# Mutating a minibinder against a PqqD family protein

The target is a PqqD family protein from Entotheonella.

Target sequence: MKNETFILQPESRLCRSDRILTQQADDTMILLSIHSGQYYELNEVGHCVWELCDGTKRVDEMIAMVCATYEAPAEVIRADVMTLLQDLIEEKLLFLAEVP

Starting binder sequence: NNLENYSKEEIKQIVFERIIKIIRKLFRQGKLDSESNQEAWIAILIQKYAYIYKDILSEEEFEEIKKKVKKEVEKIVQ

In silico complex, binder last:
């Protein structure tokens, strides 16, 4: 389990697992991991971040795009996005893109 | 072995019961408080079991299960 031993870098790119099913509810996105059978819920900002994790954007780019979209202090967004990304990696919903 | 002795109707009933068990848990957690949330959870659970049983049950059979689940969810949330 190497996810818990690395520090997510600003230049890192993240991919969504291809073993995840999704459905949109009111103001949440529901994720189902086929691997673990566990369900997760993302709020509006989390959904935005999830969609950005397509392997093509760096973490710092994703944070900037969220800051441009939502009316919250940048330091709060950065902390919240970093926490979310670490949680999703720990749950094996995201992983580092192959091209570092 | 495990599935060889089960008819398709028995498998459909097992899937239905597993989905409803999860639905009741979601209801107790307050996660079915709108029609949109209900539809989303039903859809994701049907997708889960369609993936698990893709070689055993047809898409049509999952539509039958979905209809039964929707009716039961209506009873649960009322």
């Amino acid at each position: 389990m190497k996810n818990e031993t690395f520090i997510l870098q600003p230049e890192s790119r993240l991919c969504r697992s291809d073993r995840i099913l999704t459905q949109q509810a009111d103001d949440t996105m529901i994720l189902l991991s086929i691997h673990s059978g566990q369900y997760y819920e993302l709020n509006e900002v989390g959904h935005c971040v999830w969609e950005l994790c397509d392997g093509t954007k760096r973490v710092d780019e994703m944070i900037a795009m969220v800051c441009a979209t939502y009316e919250a202090p940048a330091e709060v967004i950065r902390a919240d996005v970093m926490t979310l990304l670490q949680d999703l990696i720990e749950e094996k919903l995201l992983f580092l893109a192959e091209v570092p | 072995n495990n599935l060889e002795n089960y008819s398709k109707e028995e498998i459909k009933q097992i899937v239905f019961e597993r989905i409803i068990k999860i639905i009741r848990k979601l209801f107790r957690q307050g996660k079915l408080d709108s029609e949109s949330n209900q539809e989303a959870w039903i859809a994701i659970l049907i997708q889960k079991y369609a993936y698990i049983y893709k070689d055993i049950l047809s898409e049509e059979e999952f539509e039958e299960i979905k209809k039964k689940v929707k009716k039961e969810v209506e009873k649960i949330v009322q």

All structures and binding effects here come from a prediction model, not from measurements.

## 1. I44->R + Q47->Y

On the binder's second helix, I44 packs against the target's strand residues L21, T22, Q23, I30 and L32, while Q47 hydrogen-bonds to Q23. The pair is predicted to diminish binding sharply, and no reliable pose emerges. Burying arginine's charge in a largely hydrophobic patch is a likely cost, though tyrosine may contribute.

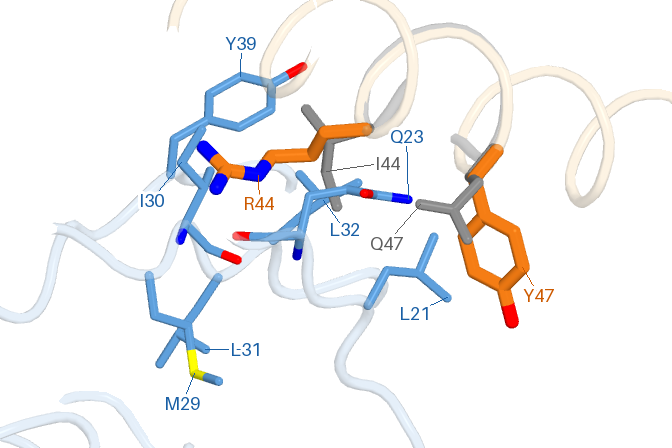
I44->R + Q47->Y overlaid on the earlier pose near target Q23, I30 and L32, with old side chains gray, new ones orange and target residues blue. Here and below, any dashes link polar atoms that lie close in one sampled model; only those that persist from model to model count as bonds in the text.

## 2. W41->F + L45->A

Binder W41 lies across target I30, Y39 and E41, and L45 also meets Y39. This design is far less likely to bind, by the model, which cannot place it with confidence. Both side chains shrink, plausibly leaving the surface around Y39 poorly covered.

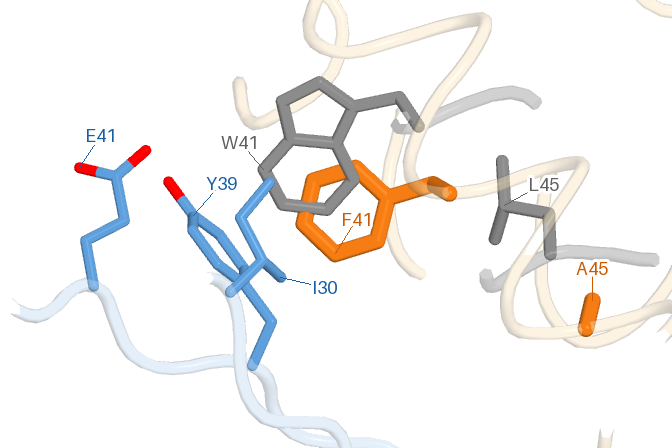
W41->F + L45->A beside target I30, Y39 and E41.

## 3. S36->N + N37->A

Early in the second helix, S36 and N37 both hydrogen-bond to the target's loop residue D26. Predicted binding is essentially unchanged. N36 keeps a bond to D26, while A37 only grazes A25 and D26. The lost backbone bonds appear dispensable.

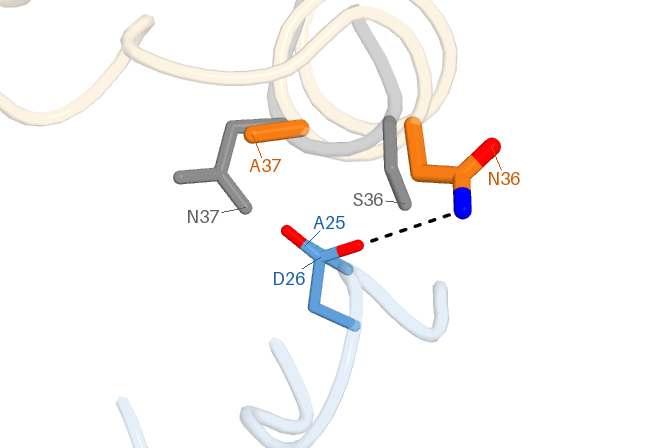
S36->N + N37->A near target A25 and D26.

## 4. K12->M + I22->L

In the binder's first helix, K12 has no lasting target contact and I22 just brushes target Y39. The calculation shows no real preference. Neither replacement holds a contact, but binder L26 now packs against Y39, perhaps making this an even trade.

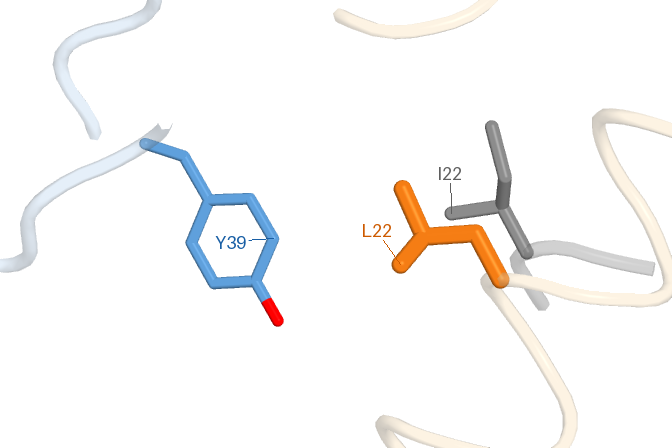
I22->L near target Y39.

## 5. K31->N + I44->H

K31, in a binder loop, rests against target E41 and forms a salt bridge with it; I44 fills the patch around target I30 and L32. The mutations are predicted to destabilize the complex severely, leaving its geometry uncertain. Removing the charge pair or putting a polar ring on that patch could each be responsible.

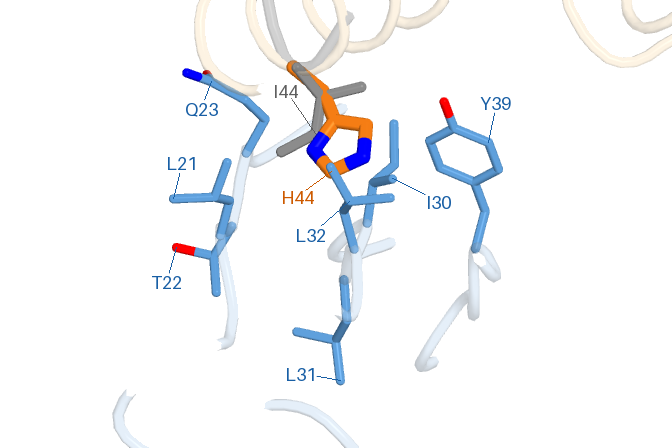
I44->H overlaid on the earlier pose, with target L21, Q23, I30 and L32.

## 6. K31->F + A40->V

Binder K31 pairs with target E41, and A40 sits against target A25. The calculation strongly disfavors the combination and finds no trustworthy pose. Phenylalanine cannot form a salt bridge, and valine may crowd a spot sized for a methyl group.

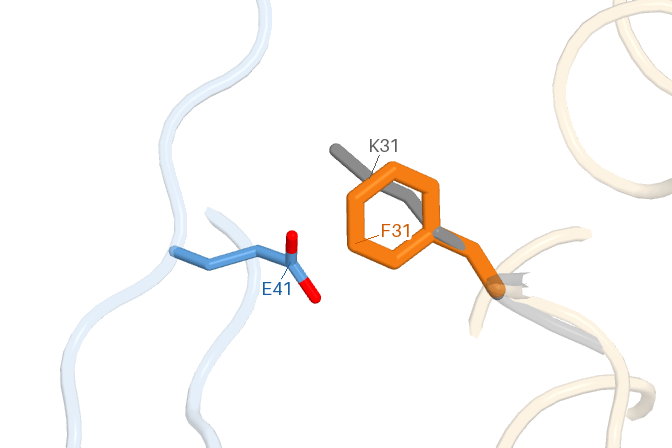
K31->F overlaid on the earlier pose beside target E41.

## 7. I44->M + Y51->F

Binder I44 occupies the hydrophobic patch, and farther along the helix Y51 leans on the target's loop residue I34. Although conservative, the swaps are predicted to diminish binding, and the pose is uncertain. Flexible methionine may fit less well than a branched side chain, or the tyrosine hydroxyl may matter.

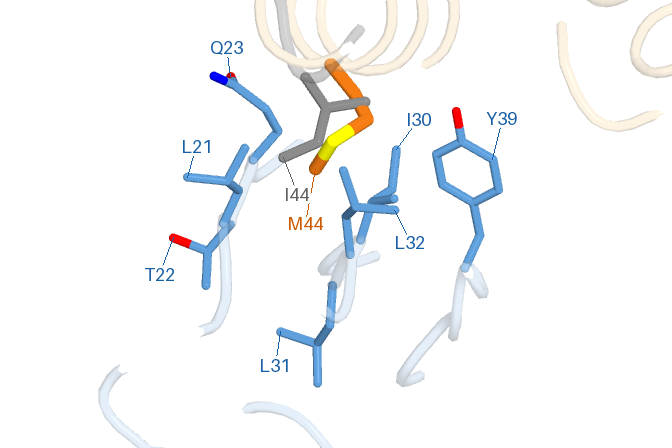
I44->M among target L21, Q23, I30 and L32.

## 8. Y6->M + K48->Y

Y6, in a binder loop, makes no steady contact. K48 packs against target L32 and hydrogen-bonds to Y39. The model finds this design much more likely to bind, and it becomes the incumbent, carrying both mutations forward.

Y48 gives up the hydrogen bond but covers L32, I34 and G37, and binder I22 now packs against Y39. A broad ring plausibly suits this nonpolar surface better than lysine, especially where glycine leaves room. M6 stays off the interface, but its contribution is not tested separately.

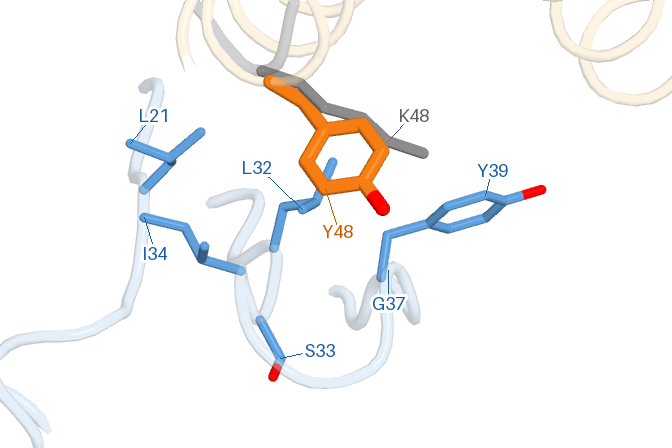
K48->Y with target L32, I34, G37 and Y39.

## 9. K25->F + K31->E

Binder K25, on the first helix, grazes target Y39, while K31 supplies the salt bridge to E41. Predicted binding falls far below the incumbent's, with no dependable pose. Glutamate would face a like charge, a probable penalty, although the bulky F25 could also interfere.

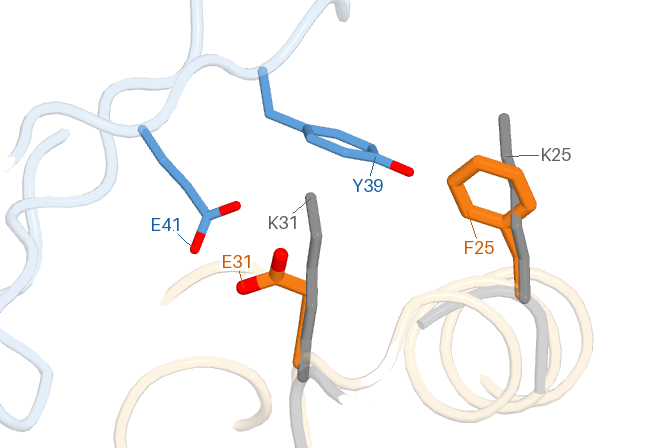
K25->F + K31->E overlaid on the earlier pose near target Y39 and E41.

## 10. E39->N + L45->F

In the incumbent's second helix, E39 has no steady target contact and L45 only skims target L32. The pair is predicted to stabilize the complex, so both mutations enter the new incumbent.

F45 packs against L32 and Y39, probably filling space that leucine left open. N39 makes no lasting contact, though removing a negative charge could help too. The gain comes despite binder D33 now lying near the like-charged target D26.

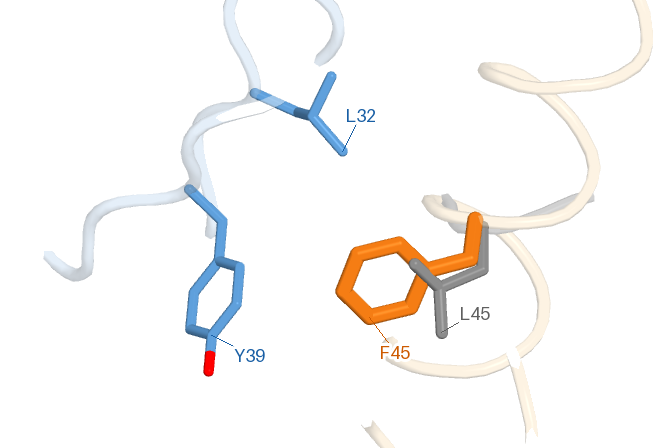
L45->F against target L32 and Y39.

## 11. N37->A + Q47->E

Binder N37 packs against target D26 and bonds to its backbone; Q47 bonds to target Q23. The design is about as likely to bind as the incumbent, by the model. E47 keeps the Q23 bond, as glutamate can also accept hydrogen bonds. A37 makes only glancing contact, but binder S36 picks up a bond to D26's backbone and D33 no longer sits close to D26, possibly compensating.

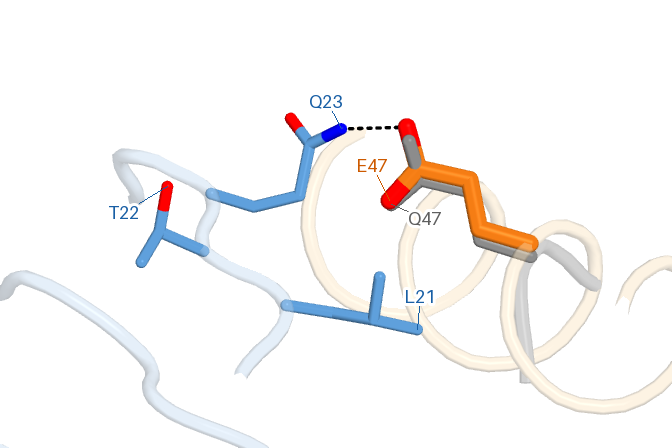
Q47->E beside target L21, T22 and Q23.

## 12. S34->T + N37->A

S34, in the binder's loop, hydrogen-bonds to target D26, as N37 does. Predicted binding holds level. Threonine retains the hydroxyl and the bond while adding packing against D26. A37 loses its bond, and the close approach of binder D33 again disappears.

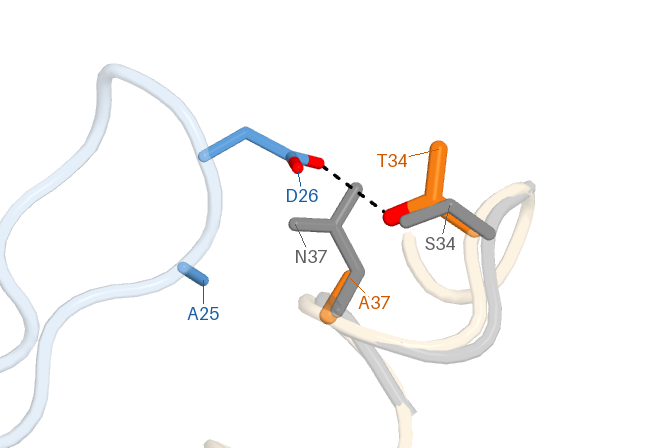
S34->T + N37->A near target A25 and D26.

## 13. F27->H + N37->A

F27, on the binder's first helix, has no persistent target contact, whereas N37 holds target D26. The calculation neither favors nor disfavors the change. H27 stays off the interface and A37 scarcely reaches it. Binder S36 bonds to D26's backbone, perhaps standing in for N37, and D33's like-charge contact goes away.

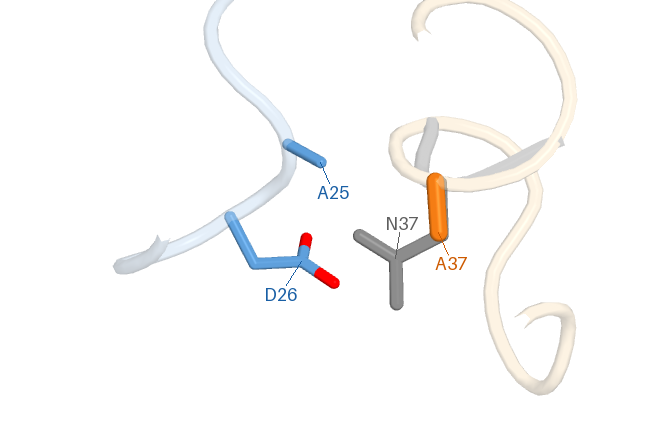
N37->A beside target A25 and D26.

## 14. K12->M + N37->A

Binder K12 is off the interface, and N37 bonds to target D26. The complex is predicted to be about as stable as before. M12 gains no contact, A37 only brushes the target, and D33 again loses its proximity to D26. With no replacement backbone bond appearing, N37's looks optional. The incumbent stands.

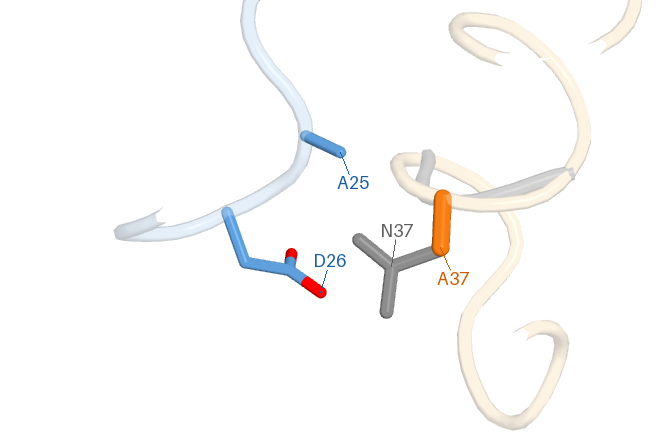
N37->A with target A25 and D26.

## 15. K25->M + A40->H

Binder K25 lightly touches target Y39, and A40 nestles against target A25. Together the mutations make binding far less likely, by the model, and no convincing pose remains. Histidine is probably too large for position 40, echoing the design with valine there, though both carry a second mutation.

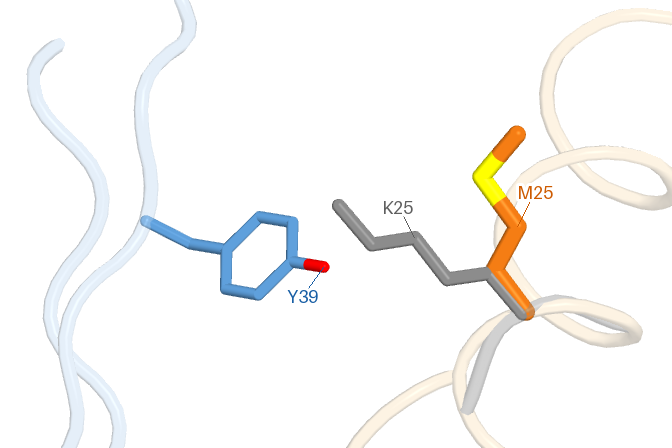
K25->M overlaid on the earlier pose near target Y39.

## 16. S36->T + I44->L

Binder S36 hydrogen-bonds to target D26, and I44 sits in the hydrophobic patch. There is no clear effect on predicted binding, so neither mutation is kept. T36 trades the bond for packing against A25 and D26. L44 preserves all of isoleucine's contacts and adds target L31. Beside the designs with arginine, histidine and methionine, this suggests the patch prefers a branched aliphatic side chain.

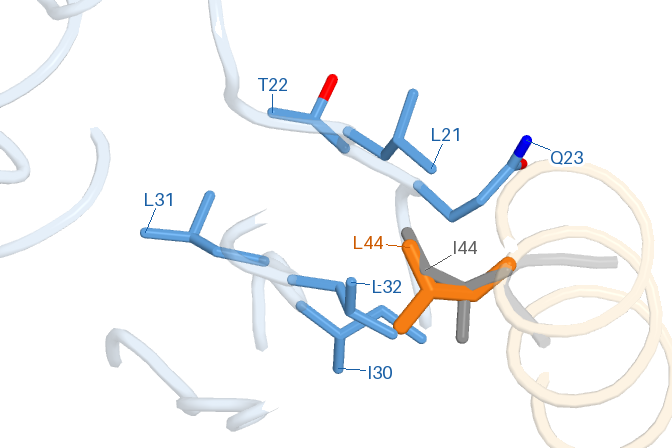
S36's partner mutation, I44->L, among target L21, Q23, I30, L31 and L32.

## 17. A40->E + A43->Y

Binder A40 and A43 lie against target A25 and Q23, respectively. This design is heavily disfavored by the calculation, and its placement is unreliable. Larger side chains probably hold the helix away from the strand, and E40 would also bring negative charge near target D26.

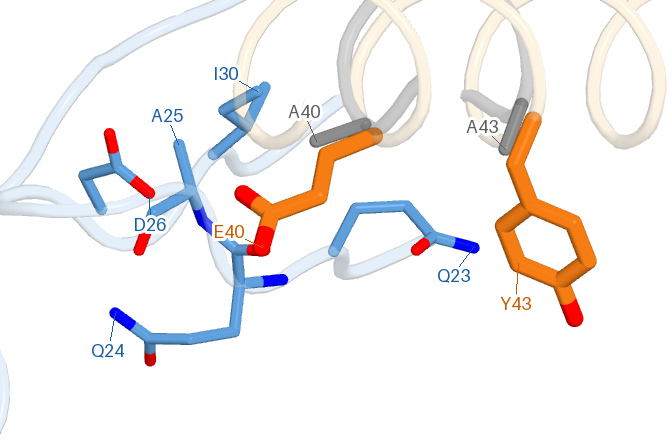
A40->E + A43->Y overlaid on the earlier pose along target Q23, A25 and D26.

## 18. A43->E + Y48->N

Binder A43 packs against target Q23, while Y48 covers L32, I34 and G37. A large drop in binding is predicted, and the binder adopts a different pose. There, E43 has no steady contact, and N48 packs against L21 and L32 and bonds to Y39. As with lysine, that bond seems a poor substitute for aromatic coverage, though E43 may share the blame.

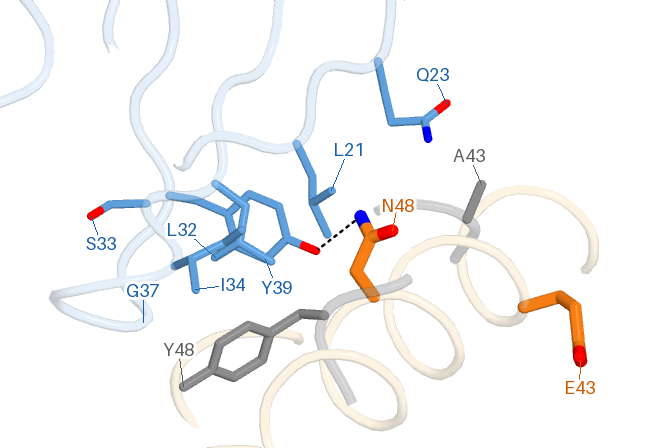
A43->E + Y48->N with target Q23, L32, I34 and Y39.

## The best design

Design 10 is the overall best, combining Y6->M + E39->N + L45->F + K48->Y. It has a confidently modelled interface and is much more likely to bind than the starting design, by the model.

Final binder sequence: NNLENMSKEEIKQIVFERIIKIIRKLFRQGKLDSESNQNAWIAIFIQYYAYIYKDILSEEEFEEIKKKVKKEVEKIVQ

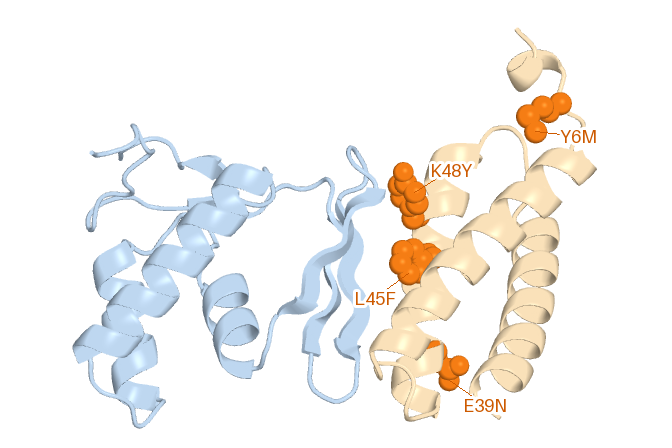
The final complex, with the target pale blue, the binder pale orange and side chains that differ from the start as orange spheres.

## What this target wants

The predictions favor a helix laid closely across the target's strands, with isoleucine or leucine at binder position 44 against L21, I30 and L32. They favor large aromatics around it: W41 on target I30 and Y39, F45 on L32 and Y39, Y48 over L32, I34 and G37, and Y51 on I34. Mutations were tested in pairs, so each position's individual role is an inference.

The calculations also favor keeping alanine at binder positions 40 and 43, and lysine at 31 opposite target E41. Position 47 accepts glutamine or glutamate for bonding to target Q23. Near target D26 there is more freedom, with serine or threonine tolerated at 34, small polar residues at 36 and alanine at 37.

The changes to avoid, by the model, are charged or polar residues at 44, bulk at 40 or 43, loss of the positive charge at 31, and shrinking the side chains at 41, 45 and 48.